# Nanobody loop swaps against an archaeal DUF559 protein

The target was a DUF559 domain-containing protein from Archaea.

Target sequence: MSWPNHLTKLSNESYKHFVAKAILFWILRDMKHDVSSEWKVPNGYVDLCDKTTRTLYEIEFHVSKSYRNRKIEQYRMPGYEIIIVDCTRLPSNVEEIRKYLEQFVVPD

Starting nanobody (VHH): QVQLVESGGGLVQAGGSLRLSCAASGRTSSIISMGWFRQAPGKEREFVAAITWKLGTTYYADSVKGRFTISRDNAKNTVYLQMNSLKPEDTAVYYCAAGKQPPGSGMTDDWVDYWGQGTQVTVSS

Predicted complex (target, then binder):
Amino acid sequence: MSWPNHLTKLSNESYKHFVAKAILFWILRDMKHDVSSEWKVPNGYVDLCDKTTRTLYEIEFHVSKSYRNRKIEQYRMPGYEIIIVDCTRLPSNVEEIRKYLEQFVVPD
Amino acid sequence: QVQLVESGGGLVQAGGSLRLSCAASGRTSSIISMGWFRQAPGKEREFVAAITWKLGTTYYADSVKGRFTISRDNAKNTVYLQMNSLKPEDTAVYYCAAGKQPPGSGMTDDWVDYWGQGTQVTVSS
């Protein structure tokens, strides 16, 4: 279902969500990380899995602290860290989006 | 799991300086922000300063701007708080904080995932 280094848009995914996912995906790929989209975890699927750093990224546009904590627990996977990418106030300018998303990136 | 260990607290005269350090250990690669909060006796814990790991963006509470400087050493997974021109009202337990997200525009603890044990800073007049 998830292919190595392949980006998938889901049919019911908003384009805003997909654009954020795509920019983050290519930030990670430019770092030469092995990345899969729509990665299966025990309790669902996450937007991106960075297999190089063992990091799961979930992009969310409506985030409260309680919601974030529930998502972290939902996506718990041994050996992996989960990062909730809070896009509630995502900028409209592509360069600003890239800079904002880079803050969430876990380095090698 | 991330562990945070503070050091550098103590007793100092008003007008003096202290430098706090906080070393992070464990799964530190997911840390995006680190910072400091403080809690004086009988008061709520309040934000002091924060820094983002990758970009180095700094945030300060108004009460400490111009007197405190936050910095980081990425190689040592350590954040520092240089506290100058200390006042008795700076007396508090200072807590290191770390999070897997950047601080928001508010000066709250919403971004914090891990806390240190705290170190006492006492400023005598």
């Amino acid at each position: 279902m998830s292919w190595p280094n392949h980006l998938t848009k889901l049919s019911n995914e908003s384009y805003k969500h997909f654009v954020a996912k795509a920019i983050l995906f290519w930030i990670l790929r430019d770092m030469k990380h092995d990345v899969s989209s729509e990665w299966k975890v025990p309790n669902g699927y996450v937007d991106l899995c960075d297999k190089t750093t063992r990091t799961l990224y979930e992009i969310e546009f409506h985030v409260s602290k309680s919601y974030r904590n529930r998502k972290i627990e939902q996506y718990r996977m041994p050996g992996y860290e989960i990062i909730i990418v809070d896009c509630t106030r995502l900028p409209s300018n592509v360069e600003e989006i890239r800079k904002y998303l880079e803050q969430f990136v876990v380095p090698d | 799991q991330v562990q945070l260990v503070e050091s550098g607290g103590g007793l100092v005269q008003a007008g003096g300086s202290l430098r706090l350090s906080c070393a992070a250990s464990g799964r530190t690669s997911s840390i995006i922000s680190m910072g400091w909060f403080r809690q004086a006796p009988g008061k709520e814990r309040e934000f002091v300063a924060a820094i983002t790991w990758k970009l180095g963006t700094t945030y300060y509470a108004d009460s400490v701007k111009g007197r405190f400087t936050i910095s980081r050493d990425n190689a040592k997974n350590t954040v520092y708080l240089q506290m100058n021109s200390l006042k008795p009202e700076d007396t508090a337990v200072y807590y290191c904080a770390a999070g897997k997200q950047p601080p928001g525009s508010g000066m709250t603890d919403d971004w914090v995932d891990y806390w240190g044990q705290g170190t006492q800073v006492t400023v005598s007049s």

Every structure and binding outcome here was computed rather than measured.

## The binder's CDR loops

The first variant combined T52Y in CDR2 with Q101G/D110E in CDR3. The starting design, as the current lead, had no reliable placement on the target, so its residues had no assignable partners. The variant's predicted interaction lost strength against it. The variant was also unplaced, leaving the loss unexplained.

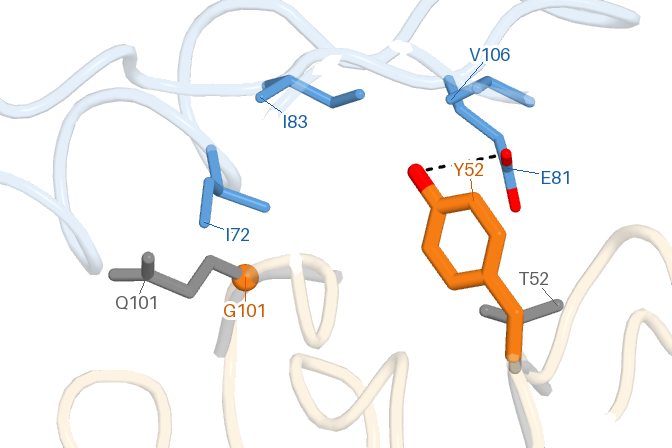
T52Y/Q101G near target I72, E81, I83 and V106, with the old binder overlaid on the new pose, old side chains gray, new ones orange and target residues blue. The close-ups each come from a single predicted structure, whose polar contacts are dashed; the text follows the consensus of the predictions, so the two can differ.

I32Y/D113F put aromatic rings into CDR1 and CDR3. The pair was annotated as reducing predicted affinity, and no dependable binding mode emerged.

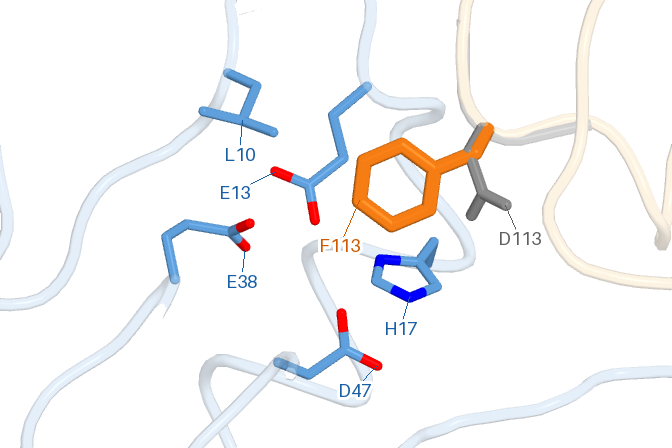
D113F near target L10, E13, H17, E38 and D47, with the old binder overlaid on the new pose.

I32G/D113N removed a side chain and a negative charge at the same positions. Benchmarked against the current lead, it ranked lower for predicted binding, its placement still uncertain.

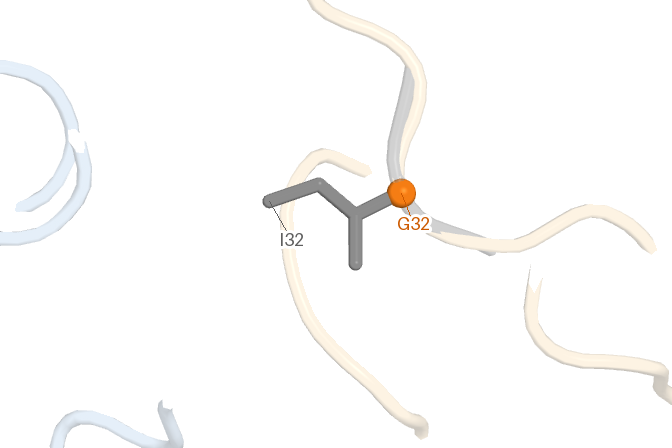
I32G, with the old binder overlaid on the new pose and no target residue close enough to draw.

P102D/D110Y replaced a CDR3 proline with an acid, and an acid with an aromatic ring. The modelled interaction lost strength. Without a trustworthy complex, no contact could account for this.

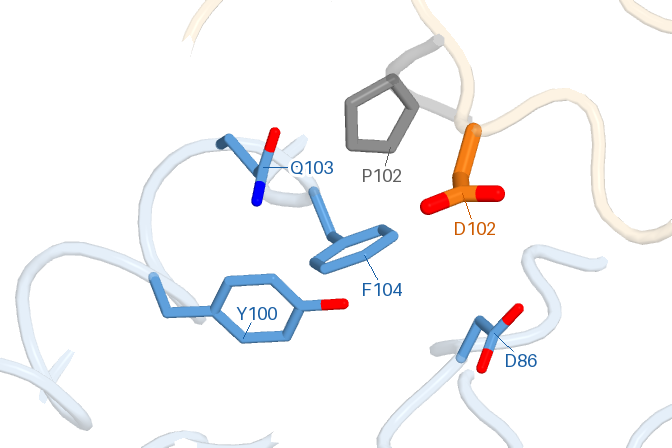
P102D near target D86, Y100, Q103 and F104.

S29K/K100E added a positive charge to CDR1 and reversed one in CDR3. The prediction was affinity-neutral, the binder stayed unplaced, and the swaps were dropped.

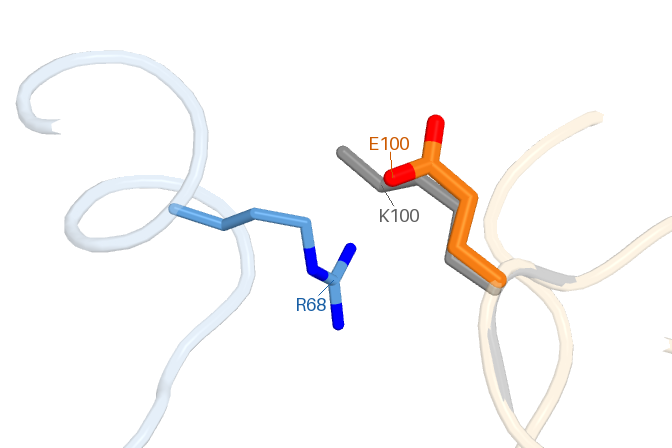
K100E near target R68, with the old binder overlaid on the new pose.

R27K/S30T made conservative CDR1 swaps, preserving a positive charge and a hydroxyl. It ranked about level with the current lead for computed binding, found no settled site and was not kept.

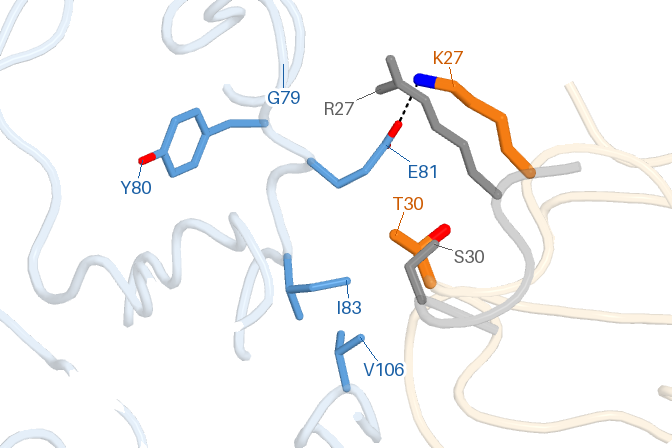
R27K/S30T near target G79, Y80, E81, I83 and V106.

I32T/D109H made CDR1 more polar and removed an acid from CDR3. The predicted interaction roughly kept its strength. Its geometry remained doubtful, and the current lead stood.

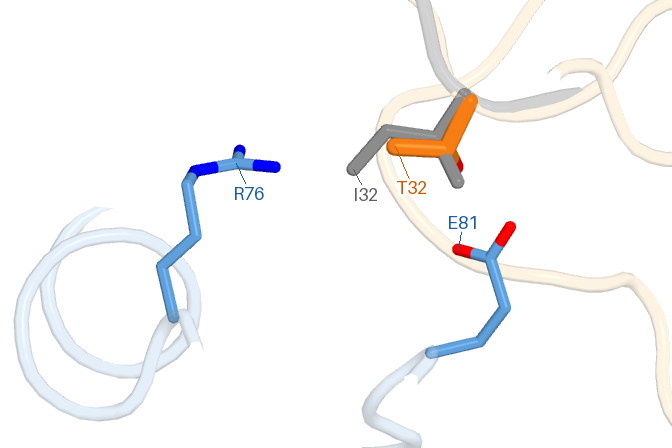
I32T near target R76 and E81, with the old binder overlaid on the new pose.

K100P/P102T/D109S shifted a proline earlier in CDR3 and removed opposite charges. The computed annotation was affinity-reducing, with no credible interface to explain why.

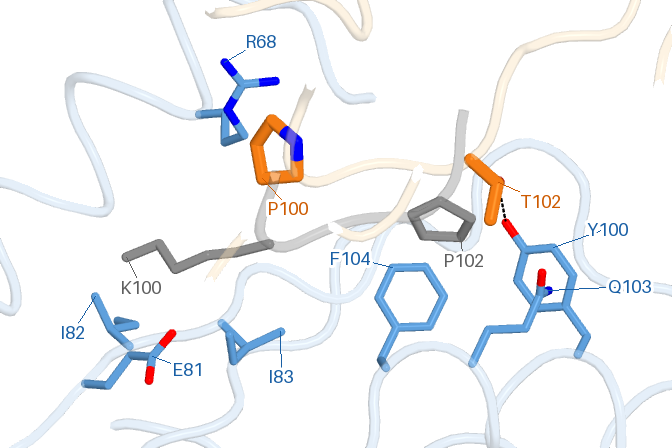
K100P/P102T near target R68, E81, I82, I83, Y100, Q103 and F104.

S30M/K54W introduced hydrophobic side chains into CDR1 and CDR2. It ranked about equally with the current lead for predicted binding. The added nonpolar surface brought no definite placement and was not carried forward.

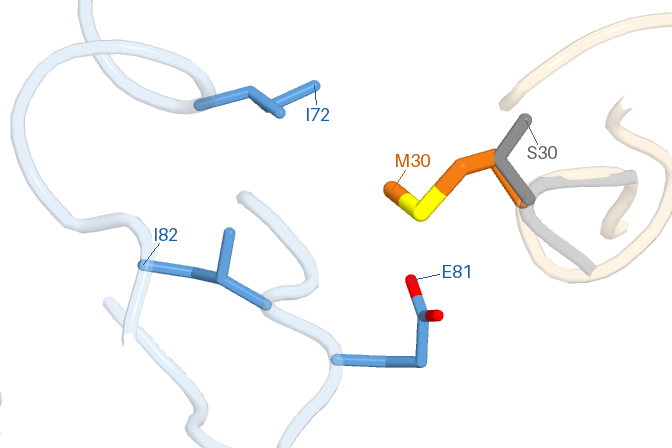
S30M near target I72, E81 and I82, with the old binder overlaid on the new pose.

I32V/W111E/V112F shortened a CDR1 side chain and put an acid and a ring side by side in CDR3. The modelled interaction weakened, and its contacts were too uncertain to interpret.

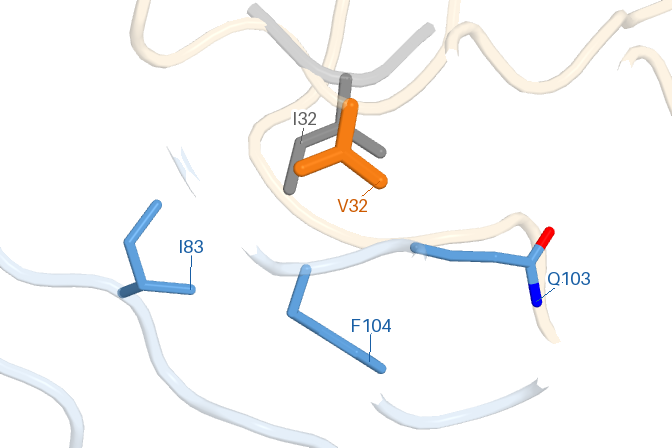
I32V near target I83, Q103 and F104.

I32T/K100D paired the CDR1 threonine with a CDR3 charge reversal. It was labelled as lowering predicted affinity. The complex again went unresolved, and the starting design remained the current lead.

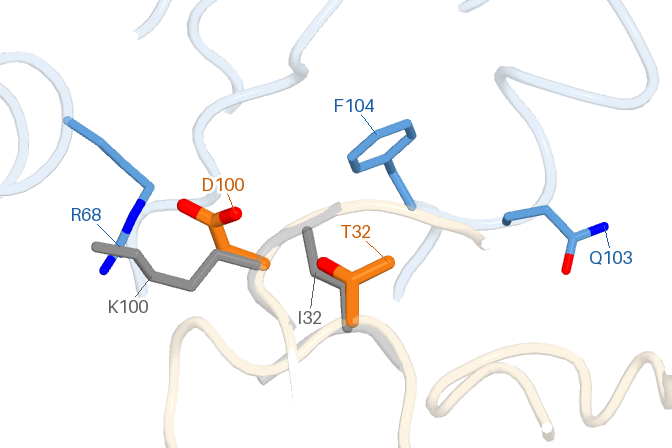
I32T/K100D near target R68, Q103 and F104, with the old binder overlaid on the new pose.

## Central CDR3 and the neighbouring loops

T57D/P102I changed a CDR2 threonine and a CDR3 proline, neither with known partners. Benchmarked against the current lead, it ranked far higher for predicted binding and replaced it.

The binder now had a well-defined position. Its I102 nestled against Y100, Q103 and F104 on a target helix, while D57 made no consistent contact. A branched hydrocarbon suits such an aromatic patch, and removing proline also frees a backbone NH and relaxes the loop's geometry. Earlier variants carrying P102D or P102T had fared worse, suggesting that hydrophobic packing mattered beyond proline removal. All included other swaps, however, so I102 could not take sole credit.

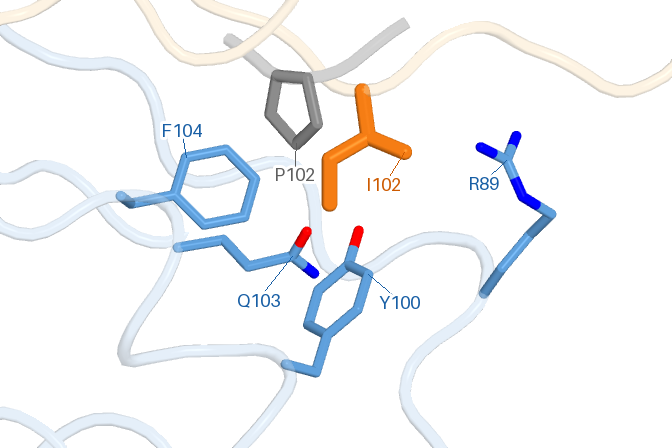
P102I near target R89, Y100, Q103 and F104.

S29L/S105P replaced a CDR1 serine resting against target P107 and a CDR3 serine that only grazed target R89. The predicted interaction gained strength, and this variant became the current lead. Binder L29 still lay against P107, while P105 now packed against R89. Leucine plausibly covered the target's proline ring better, and the new proline may have stiffened CDR3 beside the long arginine side chain. Their contributions were not separated.

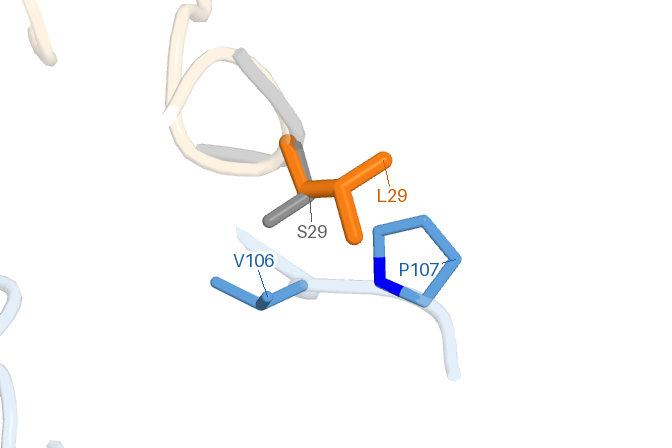
S29L near target V106 and P107.

## Around target Q103 and F104

I32L/D110S altered binder I32, which touched target Q103 and F104, and binder D110, whose backbone hydrogen-bonded to target R68. The prediction was strongly affinity-reducing, so both swaps were discarded.

Binder L32 retained F104 but lost Q103, and S110 lay against target K65 without the R68 bond. Binder I102 also lost contact with target Y100. Leucine matches isoleucine in size but branches farther from the backbone, which may have disturbed the fit along the helix. A CDR3 shift caused by D110S was also possible.

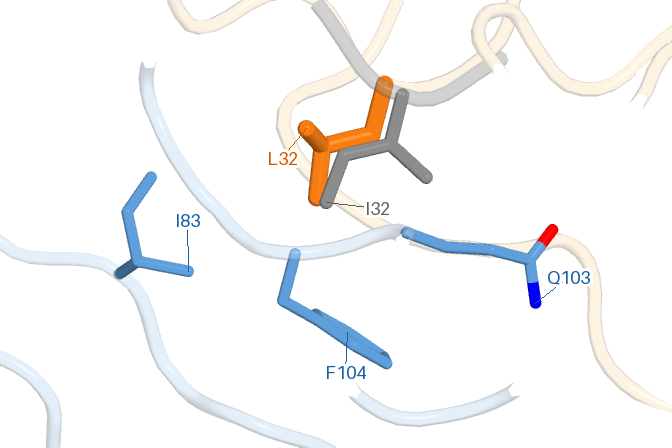
I32L near target I83, Q103 and F104.

I32V/W53L/G104T changed that same isoleucine, along with binder W53, which had no stable partner, and G104, which brushed target R89. It ranked higher for predicted binding and became the current lead.

Binder V32 preserved the contacts with Q103 and F104, L53 still lacked a regular partner, and T104 only skimmed R89. Elsewhere, binder L55 gained packing against target K99, while the backbone of binder D109 lost its hydrogen bond to target K65. Valine shares isoleucine's branching next to the backbone, which may have preserved the fit, and a smaller residue at 53 may have let CDR2 settle closer. I32V had also appeared in an earlier losing variant, so it looked tolerated here but not necessarily beneficial.

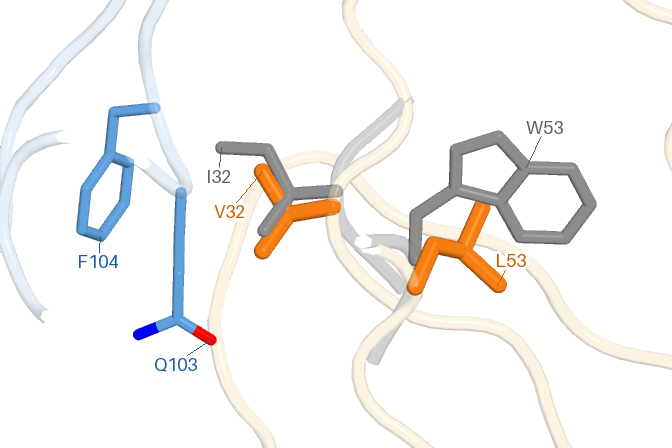
I32V/W53L near target Q103 and F104.

V32T/K54M changed the valine against target Q103 and F104, plus a CDR2 lysine that leaned on Q103 and hydrogen-bonded to the backbone of target E102 and V105. The modelled interaction lost much of its strength, and the current lead stayed.

The variant could no longer be placed reliably. Methionine cannot donate lysine's hydrogen bonds to backbone carbonyls, and threonine would put a hydroxyl beside an aromatic ring. Either could explain the drop. Threonine at 32 and tryptophan at 54 had each appeared in a neutral variant earlier, perhaps because there was then no settled interface to disrupt.

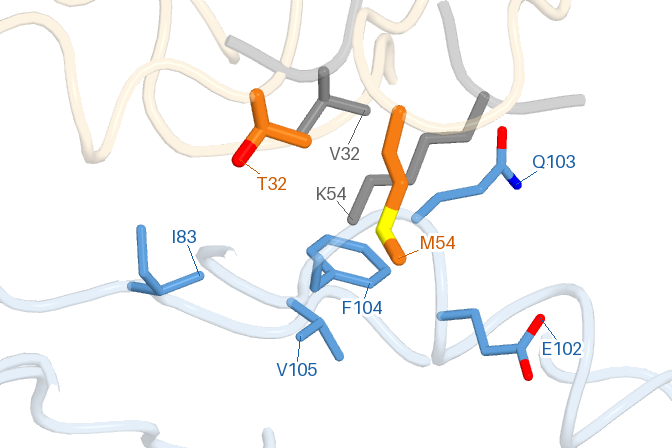
V32T/K54M near target I83, E102, Q103, F104 and V105.

## CDR3 at target E81 and R89

K100Y/P103E replaced binder K100, which formed a salt bridge with target E81, and binder P103, whose backbone hydrogen-bonded to target R89. It was annotated as sharply reducing predicted affinity and was not kept.

No dependable binding mode remained. Tyrosine lacks the charge for the salt bridge, and losing proline may have loosened the backbone facing R89, though neither swap was tested alone. Earlier variants replacing K100 had been neutral or worse, in a background with no established bridge.

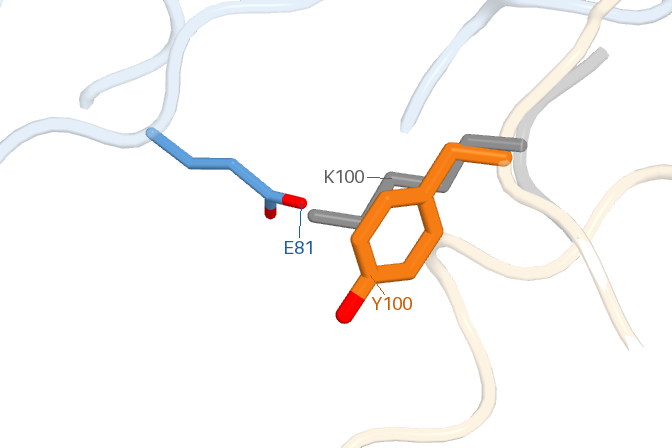
K100Y near target E81, with the variant overlaid on the earlier design's pose.

## The whole interface

The best design carried S29L/I32V/W53L/T57D/P102I/G104T/S105P. It ranked far above the start for predicted binding, with a confidently modelled interface.

Final sequence: QVQLVESGGGLVQAGGSLRLSCAASGRTLSIVSMGWFRQAPGKEREFVAAITLKLGDTYYADSVKGRFTISRDNAKNTVYLQMNSLKPEDTAVYYCAAGKQIPTPGMTDDWVDYWGQGTQVTVSS

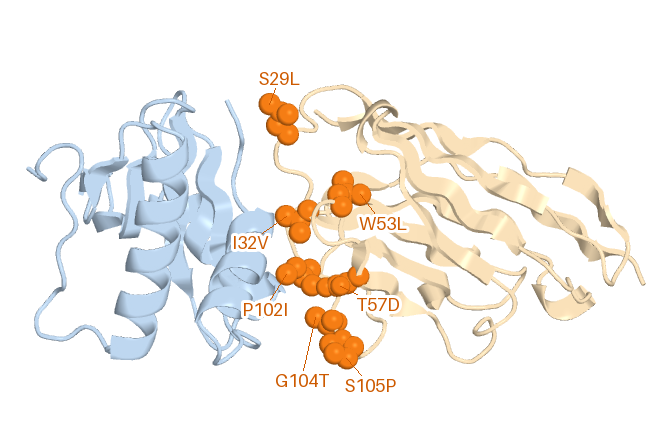
The final complex, with the target pale blue, the binder pale orange and side chains that differ from the start as orange spheres.

The predictions favored aliphatic side chains along the target helix: isoleucine at binder 102 against Y100, Q103 and F104, valine or isoleucine at 32 against Q103 and F104, and leucine at 55 against K99 and Q103. On the target's loops, they favored binder L29 against P107 and P105 against R89.

Polar contacts completed the site. Binder K54 reached the target backbone at E102 and V105, binder K100 and S30 engaged target E81, and binder Q101 bonded to the backbone of target I84. The binder's own backbone met target R89 through positions 102 and 103, R68 through 110, and K65 through 112, suggesting that CDR3 shape mattered too.

Although every swap was tested in combination, the predictions favored keeping both lysines, P103 and D110, and avoiding polar residues at 102 and polar or differently branched residues at 32.